A proline near the end of a proline-rich loop is the landmark of this site on the HNH endonuclease signature motif containing protein from Eubacteriales. Beside that loop lie a hydrophobic patch and a helix carrying an adjacent arginine and glutamate. Every structure and binding outcome here was computed, and nothing was measured.

Target sequence: MPQRVERPCRAHLCPNTTSNKNGYCDEHQALAVERRGSAYHRGYDKQWAKFRIRYLREHPLCVDCLDKPLPGEPVQPATEIHHIQKLRDRPDLKYHPDNLMALCHKHHSIRTARGE

Starting binder, a 70-residue miniprotein: GPPPRFRITKAERPRIARKIARYFIKRPERLEGFLEAMRGMLVEDGDPDVLSSEEQEEFLEAIRELVRAA

Modelled complex:
């Protein structure tokens, strides 16, 4: 009977190891159930997470680094999606390509600080 | 917030490399600064569709070759 290799428990700071399929030791099986029970809500967030990954792969360069270079800074990879019309105001444009910008962390923070 | 990440699947490597290289063909002196920044963000996260460390270095070198050959 092949055995799963013991591995560290997934629970934060847990010293135990486990061969359980879900990666949580016996003491943390209740946490595993909680995470599974919230999977419906994570499925909602997961659609955006999947889209975000795809979008940033297709737009690997920060638009603001290209258009508004900061002195001495290299062009950065895009790691954030900025909604031109805020999601709160236009939730119908959440995925609309004309409403999205790919930005590096720094330029995203600059726009956020500006209230955009 | 979470640390920056840049994720590339194996199937998309050639197309994404060409997208990146296209910008740097006319600005080759800026390429290495970008590649260094990107390398710091190409973190393996256990997803089997994401590039291994060796594949990440091959991807970066492919971009260099595309810029050099132009």
């Amino acid at each position: 009977m092949p055995q799963r290799v013991e591995r560290p428990c997934r629970a934060h700071l847990c010293p135990n190891t486990t061969s359980n399929k879900n990666g949580y030791c016996d003491e943390h099986q209740a946490l595993a159930v909680e995470r599974r029970g919230s999977a419906y809500h994570r499925g909602y967030d997961k659609q955006w997470a999947k889209f975000r990954i795809r979008y940033l792969r297709e737009h690997p360069l920060c638009v603001d680094c290209l258009d508004k270079p900061l002195p001495g800074e290299p062009v950065q990879p895009a790691t954030e999606i900025h909604h031109i019309q805020k999601l709160r105001d236009r939730p119908d444009l959440k995925y609309h390509p004309d409403n999205l910008m790919a930005l590096c962390h720094k330029h995203h923070s600059i726009r956020t600080a500006r209230g955009e | 917030g979470p640390p920056p990440r840049f994720r590339i699947t194996k199937a998309e490597r050639p197309r994404i490399a060409r997208k990146i290289a296209r910008y740097f063909i006319k600005r080759p002196e800026r390429l290495e600064g970008f590649l260094e920044a990107m390398r710091g963000m190409l973190v393996e996260d256990g997803d089997p569709d994401v590039l291994s460390s060796e594949e990440q270095e091959e991807f970066l070198e492919a971009i260099r070759e595309l810029v050099r050959a132009a």

At the start, the binder's N-terminal loop reached target Thr79, Pro60 and Pro77. Its first helix faced target Arg57 and Glu58 and continued over Pro60, Leu61 and Leu66, while its second helix covered the loop around the landmark, Pro77. All changes were made in the binder, and each design was built from and compared with the reference, the best design up to that point.

## Design 1: R15K and F34W

R15K with F34W gave a large predicted loss, and the starting binder remained the reference. Binder Arg15 had formed a salt bridge with target Glu58, and Phe34 had nestled among target Leu61, Val75, Gln76 and Pro77. The variant could not be placed reliably. Lysine may have paired less well, or tryptophan may have been too bulky.

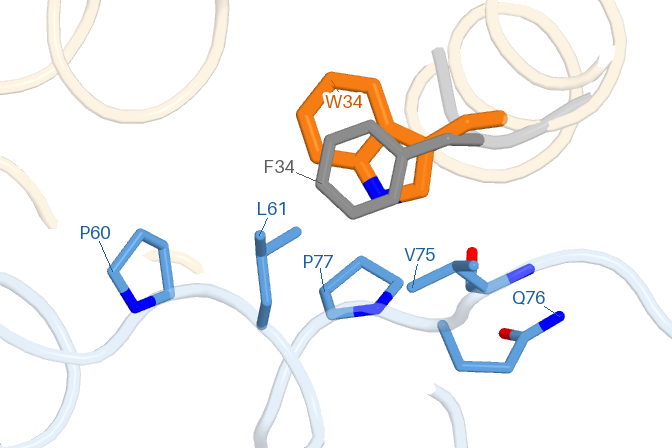
F34W overlaid on the earlier pose near target Leu61, Val75 and Pro77, with the old side chain gray, the new one orange and target residues blue. The close-ups each come from a single predicted structure, whose polar contacts are dashed; the description keeps to bonds found in a majority of the models.

## Design 2: P4H and A37E

P4H with A37E produced a large predicted gain and became the reference. In the binder's loop, His4 kept proline's contact with target Thr79 and added Leu56. In the second helix, Ala37 had only grazed target Gln76 and Pro77, whereas Glu37 lay against both and reached Pro74. Both changes plausibly covered more surface, so neither could be credited alone.

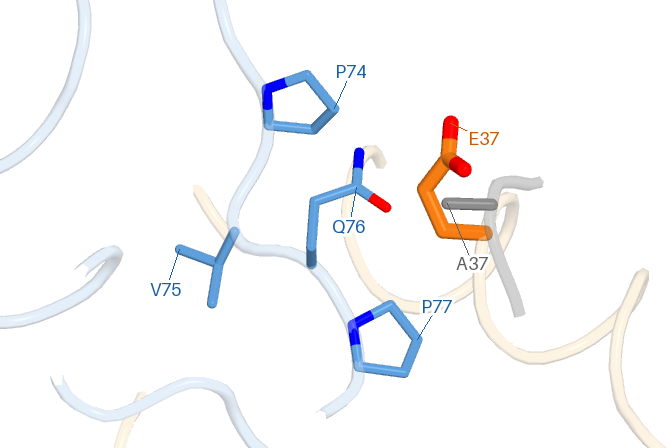
A37E beside target Pro74, Val75, Gln76 and Pro77.

## Design 3: H4L and F34Y

Predicted affinity fell with H4L and F34Y, and both were dropped. Binder Leu4 still touched target Leu56 and Thr79. Tyr34 retained phenylalanine's neighbors and added a hydrogen bond to the target's Pro60 backbone, but binder Ile20 lost contact with target Leu61. The extra hydroxyl may have disturbed the hydrophobic patch, though Leu4 could also have been responsible.

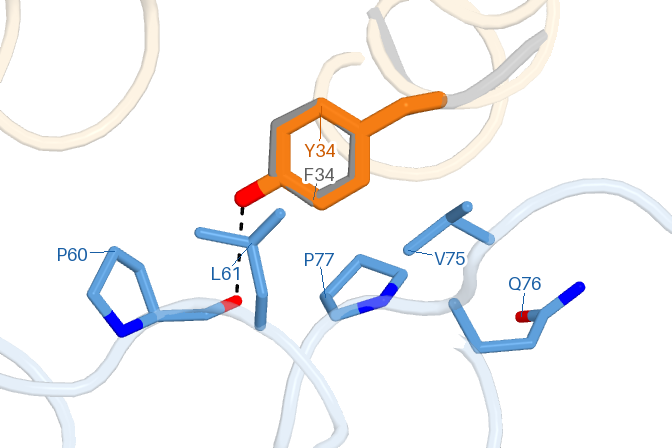
F34Y among target Pro60, Leu61, Val75, Gln76 and Pro77.

## Design 4: P3S and E12D

P3S and E12D together were predicted to strengthen binding, making this the reference. Neither proline nor serine at binder position 3 held a steady contact. In the first helix, Asp12 preserved the salt bridge to target Arg57 but no longer lay along its side chain. Binder Ile8 now met Arg57, and Ile16 met target Glu58. The shorter acid may have allowed a closer fit, although the serine's share was unknown.

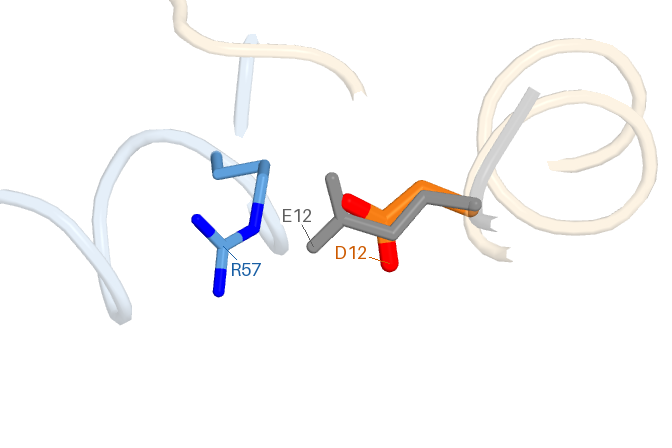
E12D next to target Arg57.

## Design 5: G1W and F6D

G1W with F6D brought a large predicted loss and was set aside. Binder Trp1, like the glycine before it, only skimmed the target. Phe6 had rested on target Pro60 and Pro77, but Asp6 touched Ile53 instead, and binder His4 and Ile8 lost their contacts. Exchanging a ring for a charge probably unseated the loop, with tryptophan a possible contributor.

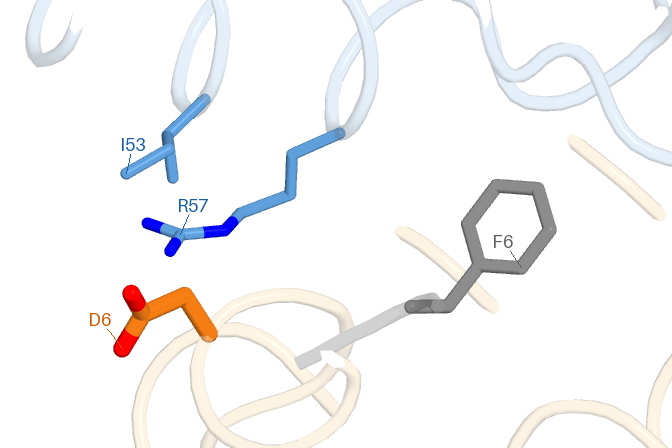
F6D near target Ile53 and Arg57, with the old binder overlaid on the new pose.

## Design 6: I20K and E37K

Predicted affinity fell sharply with I20K and E37K, leaving the reference in place. Binder Ile20 had covered target Pro60 and Leu61 from the first helix, and Glu37 had lain along the proline-rich loop. No dependable pose emerged. Burying lysine's charge against the hydrophobic patch was a likely cost, but the charge reversal at 37 could also have mattered.

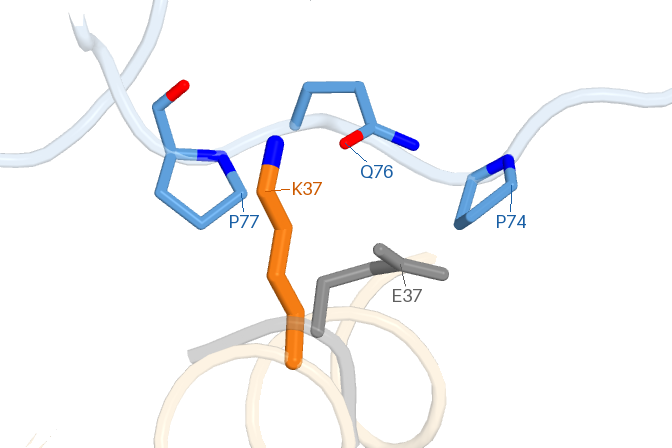
E37K overlaid on the earlier pose beside target Pro74, Gln76 and Pro77.

## Design 7: H4L and R30V

H4L with R30V was predicted to weaken binding and was not kept. Binder Leu4 again matched histidine's contacts with target Leu56 and Thr79. In the second helix, Val30 settled against target Val75, which Arg30 had only brushed in this comparison, and binder Arg27 gained a hydrogen bond to the target's Leu66 backbone. These contacts did not explain the loss. Sharing H4L with design 3 hinted that histidine suited position 4 better.

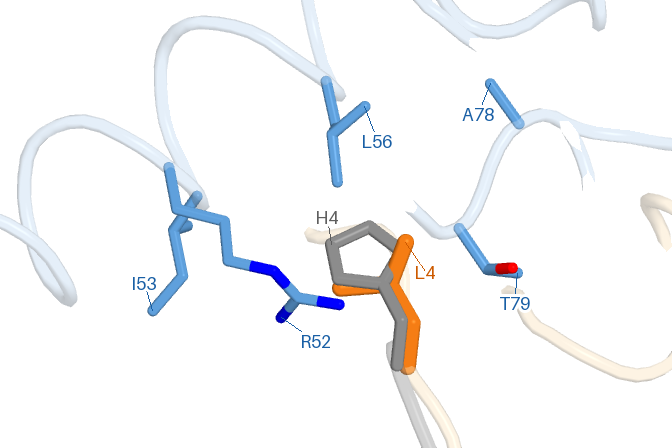
H4L near target Arg52, Ile53, Leu56, Ala78 and Thr79.

## Design 8: D12F and E37L

A large predicted loss followed D12F with E37L, so the reference stood. Binder Phe12 leaned on target Arg57 but could not replace aspartate's salt bridge. Leu37 touched the same target residues as glutamate: Pro74, Gln76 and Pro77. The missing charge pair was the more visible explanation, though this design could not separate the changes.

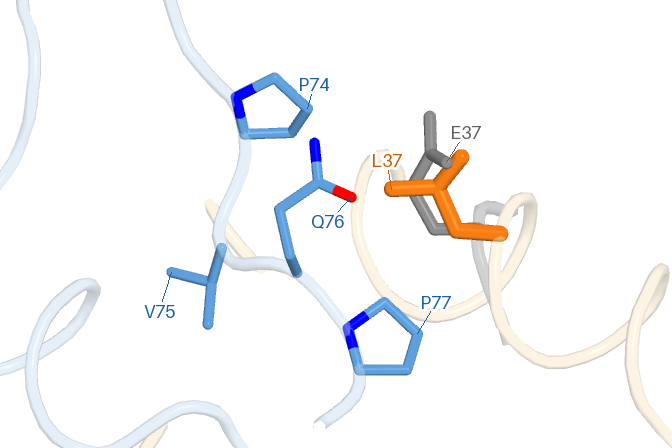
E37L facing target Pro74, Val75, Gln76 and Pro77.

## Design 9: E37L

With E37L alone, predicted affinity rose, and this became the reference. Binder Leu37 kept the contacts with target Pro74, Gln76 and Pro77, while Met41 lost one with target Thr79. Proline rings offer a carboxylate no charged partner, so a nonpolar side chain of similar size probably suited them better. The result also pointed to D12F as the liability in design 8.

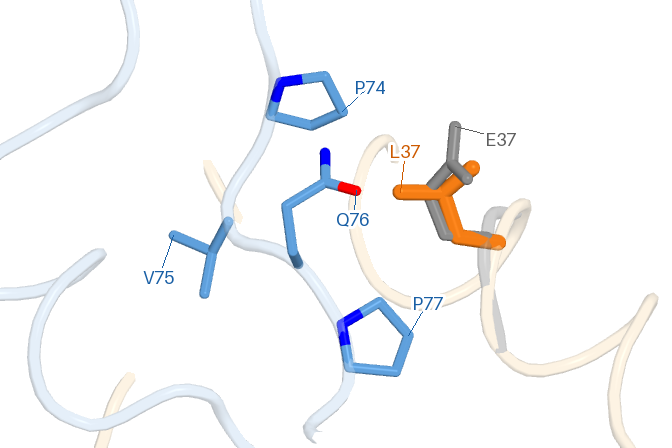
E37L against the target loop from Pro74 to Pro77.

## Design 10: I16V

I16V left predicted affinity about unchanged, and isoleucine was retained. In the binder's first helix, Ile16 had pressed against target Glu58, whereas the shorter Val16 only grazed Arg57. Binder Lys19 traded its salt bridge and backbone hydrogen bond with Glu58 for simple packing, and Asp12 added packing against Arg57. The charged edge apparently tolerated this rearrangement.

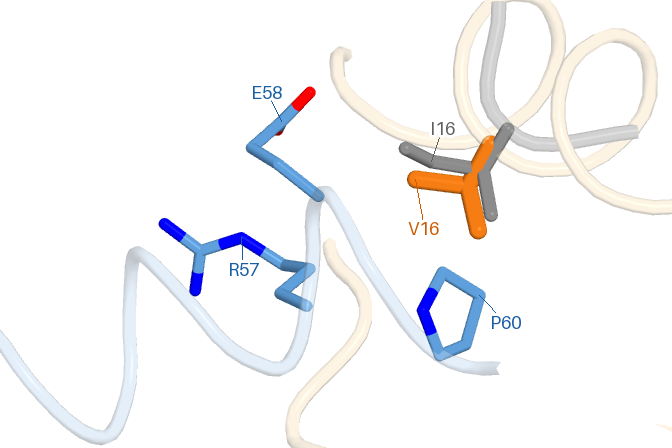
I16V near target Arg57, Glu58 and Pro60.

## Design 11: V50S

V50S caused a large predicted loss and was discarded. Neither residue at this binder loop position had a lasting target contact. Yet binder Phe6 left target Leu56 and Pro77 for Arg57, which Asp12 and Ile16 also lay against. The effect was presumably indirect: valine may have supported the binder's own fold and so helped position its N-terminal loop.

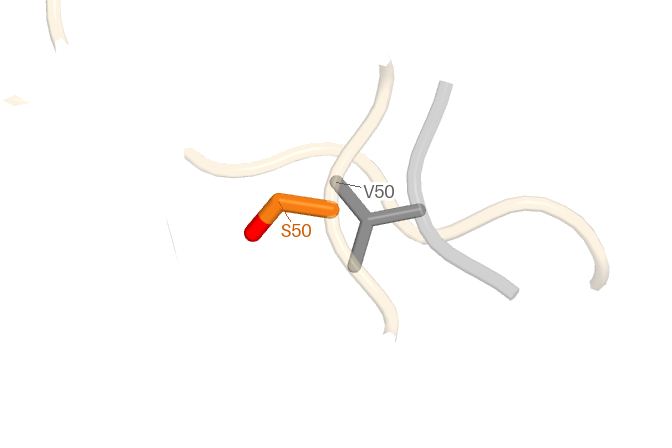
V50S, with no target residue close enough to be drawn.

## Design 12: K19R and L37E

K19R with L37E was predicted to weaken binding, and neither was adopted. Binder Arg19 preserved lysine's salt bridge and backbone hydrogen bond with target Glu58 and added packing there. Glu37 kept leucine's neighbors, while binder Ile20 lost target Leu61. Undoing design 9 could account for the loss, so arginine's own effect remained uncertain.

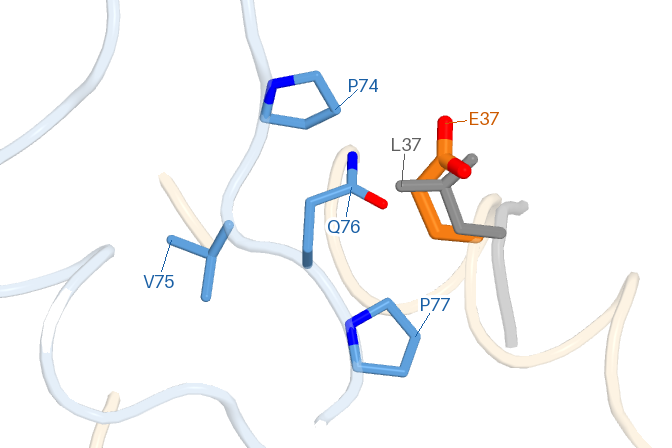
L37E beside target Pro74, Val75, Gln76 and Pro77.

## Design 13: I16V and L37E

Combining I16V and L37E gave a large predicted loss, and the reference held. The pose shifted, and binder Val16 lacked isoleucine's contact with target Glu58. Glu37 formed a hydrogen bond with target Gln76 but lost Pro77. Valine had been tolerated alone, which suggested that it became costly once the second helix's hold was also loosened.

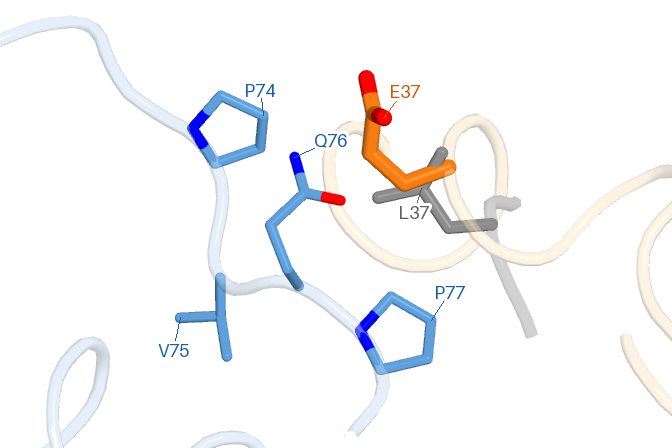
L37E alongside the target loop from Pro74 to Pro77.

## Design 14: R7Y and L37E

Predicted affinity fell with R7Y and L37E, so both were left behind. In the binder's loop, Arg7 had scarcely reached target Arg57. Tyr7 rested on target Ile53 and made a backbone hydrogen bond to Arg57, while Glu37 touched the same loop residues as leucine. The added contacts apparently did not offset the return to glutamate.

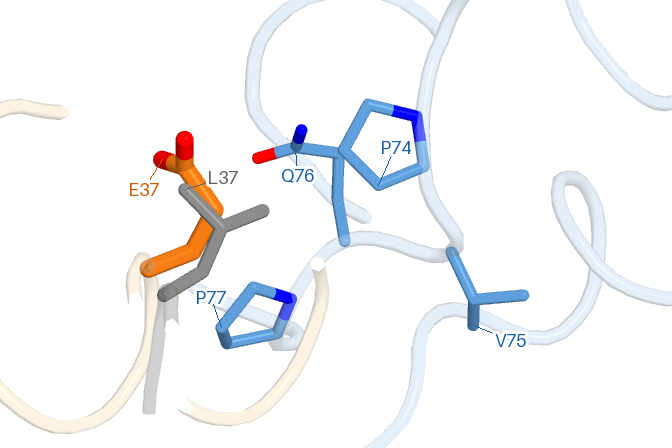
L37E near target Pro74, Val75, Gln76 and Pro77.

## Design 15: D12H and K19N

D12H with K19N led to a large predicted loss and was not carried forward. Binder Asp12 had paired with target Arg57, and Lys19 with target Glu58. The variant had no trustworthy pose. Both replacements were essentially neutral, so the first helix probably lost too much of its charge complementarity at once.

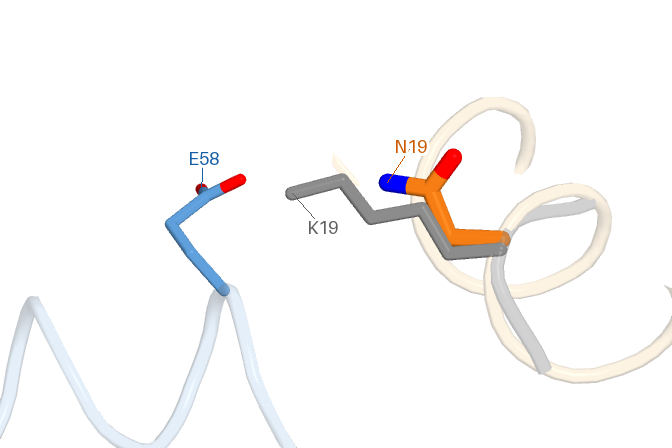
K19N overlaid on the earlier pose next to target Glu58.

## Design 16: R15A and L37Q

Predicted affinity fell steeply with R15A and L37Q, and the reference was kept. Binder Ala15 could not replace arginine's salt bridge to target Glu58, and Lys19 lost its bridge to that residue too. Gln37 touched target Gln76 and Pro77 but gave up Pro74. Both the charged edge and the loop seemed less well held, so the cost could not be apportioned.

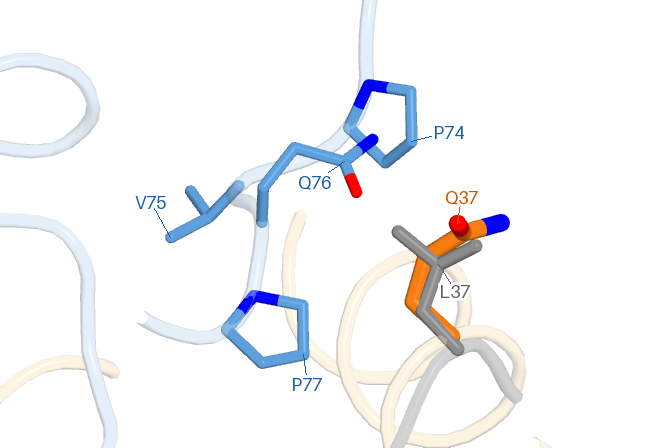
L37Q facing target Pro74, Val75, Gln76 and Pro77.

## Design 17: D12E and L37F

D12E with L37F resulted in a large predicted loss and was dropped. Binder Glu12 kept the salt bridge with target Arg57, and Phe37 kept leucine's neighbors. However, binder Phe6 lost target Leu56, and Ile16 lost target Glu58. Either larger side chain may have nudged the binder out of its fit, consistent with the shorter acid's showing in design 4.

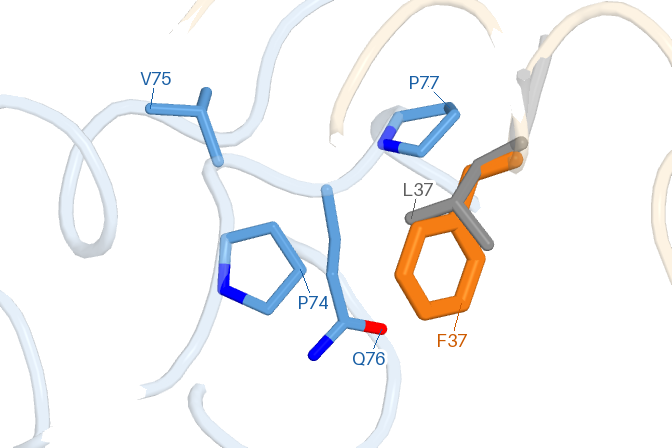
L37F beside target Pro74, Val75, Gln76 and Pro77.

## What the predictions favored

Design 9 was the best overall, carrying P3S, P4H, E12D and A37L. It showed a large predicted gain over the start and a confidently modelled interface.

Final binder: GPSHRFRITKADRPRIARKIARYFIKRPERLEGFLELMRGMLVEDGDPDVLSSEEQEEFLEAIRELVRAA

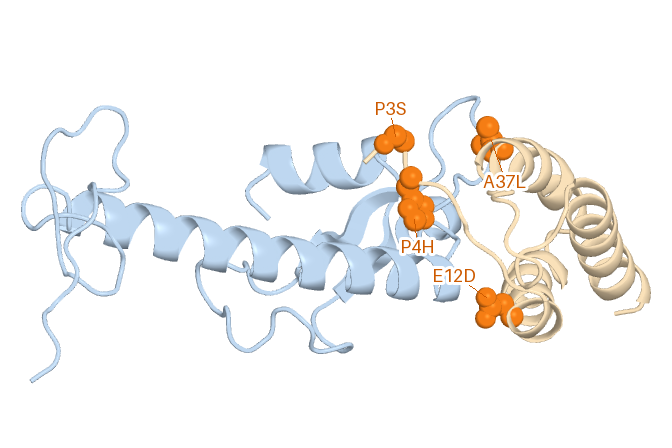
The final complex, with the target pale blue, the binder pale orange and side chains that differ from the start as orange spheres.

The predictions favored a hydrophobic center. Binder Ile20, Tyr23, Phe24 and Phe34 covered the patch formed by target Pro60, Leu61, Leu66 and Val75, while Phe6, Phe34, Leu37 and Met41 surrounded target Pro77. The clearest isolated gain came from a medium-sized nonpolar side chain, leucine, replacing glutamate at 37. Histidine at 4 appeared to suit target Leu56 and Thr79.

At the edge, the predictions favored complementary charges: a short acid at binder position 12 for target Arg57, and Arg15 and Lys19 for target Glu58. They argued against removing those charges, placing charges at 6 or 20, or enlarging the side chains at 34 or 37, although that evidence came from paired changes. They also favored keeping binder Val50, whose replacement by serine was costly in the model even though it had no steady contact with the target.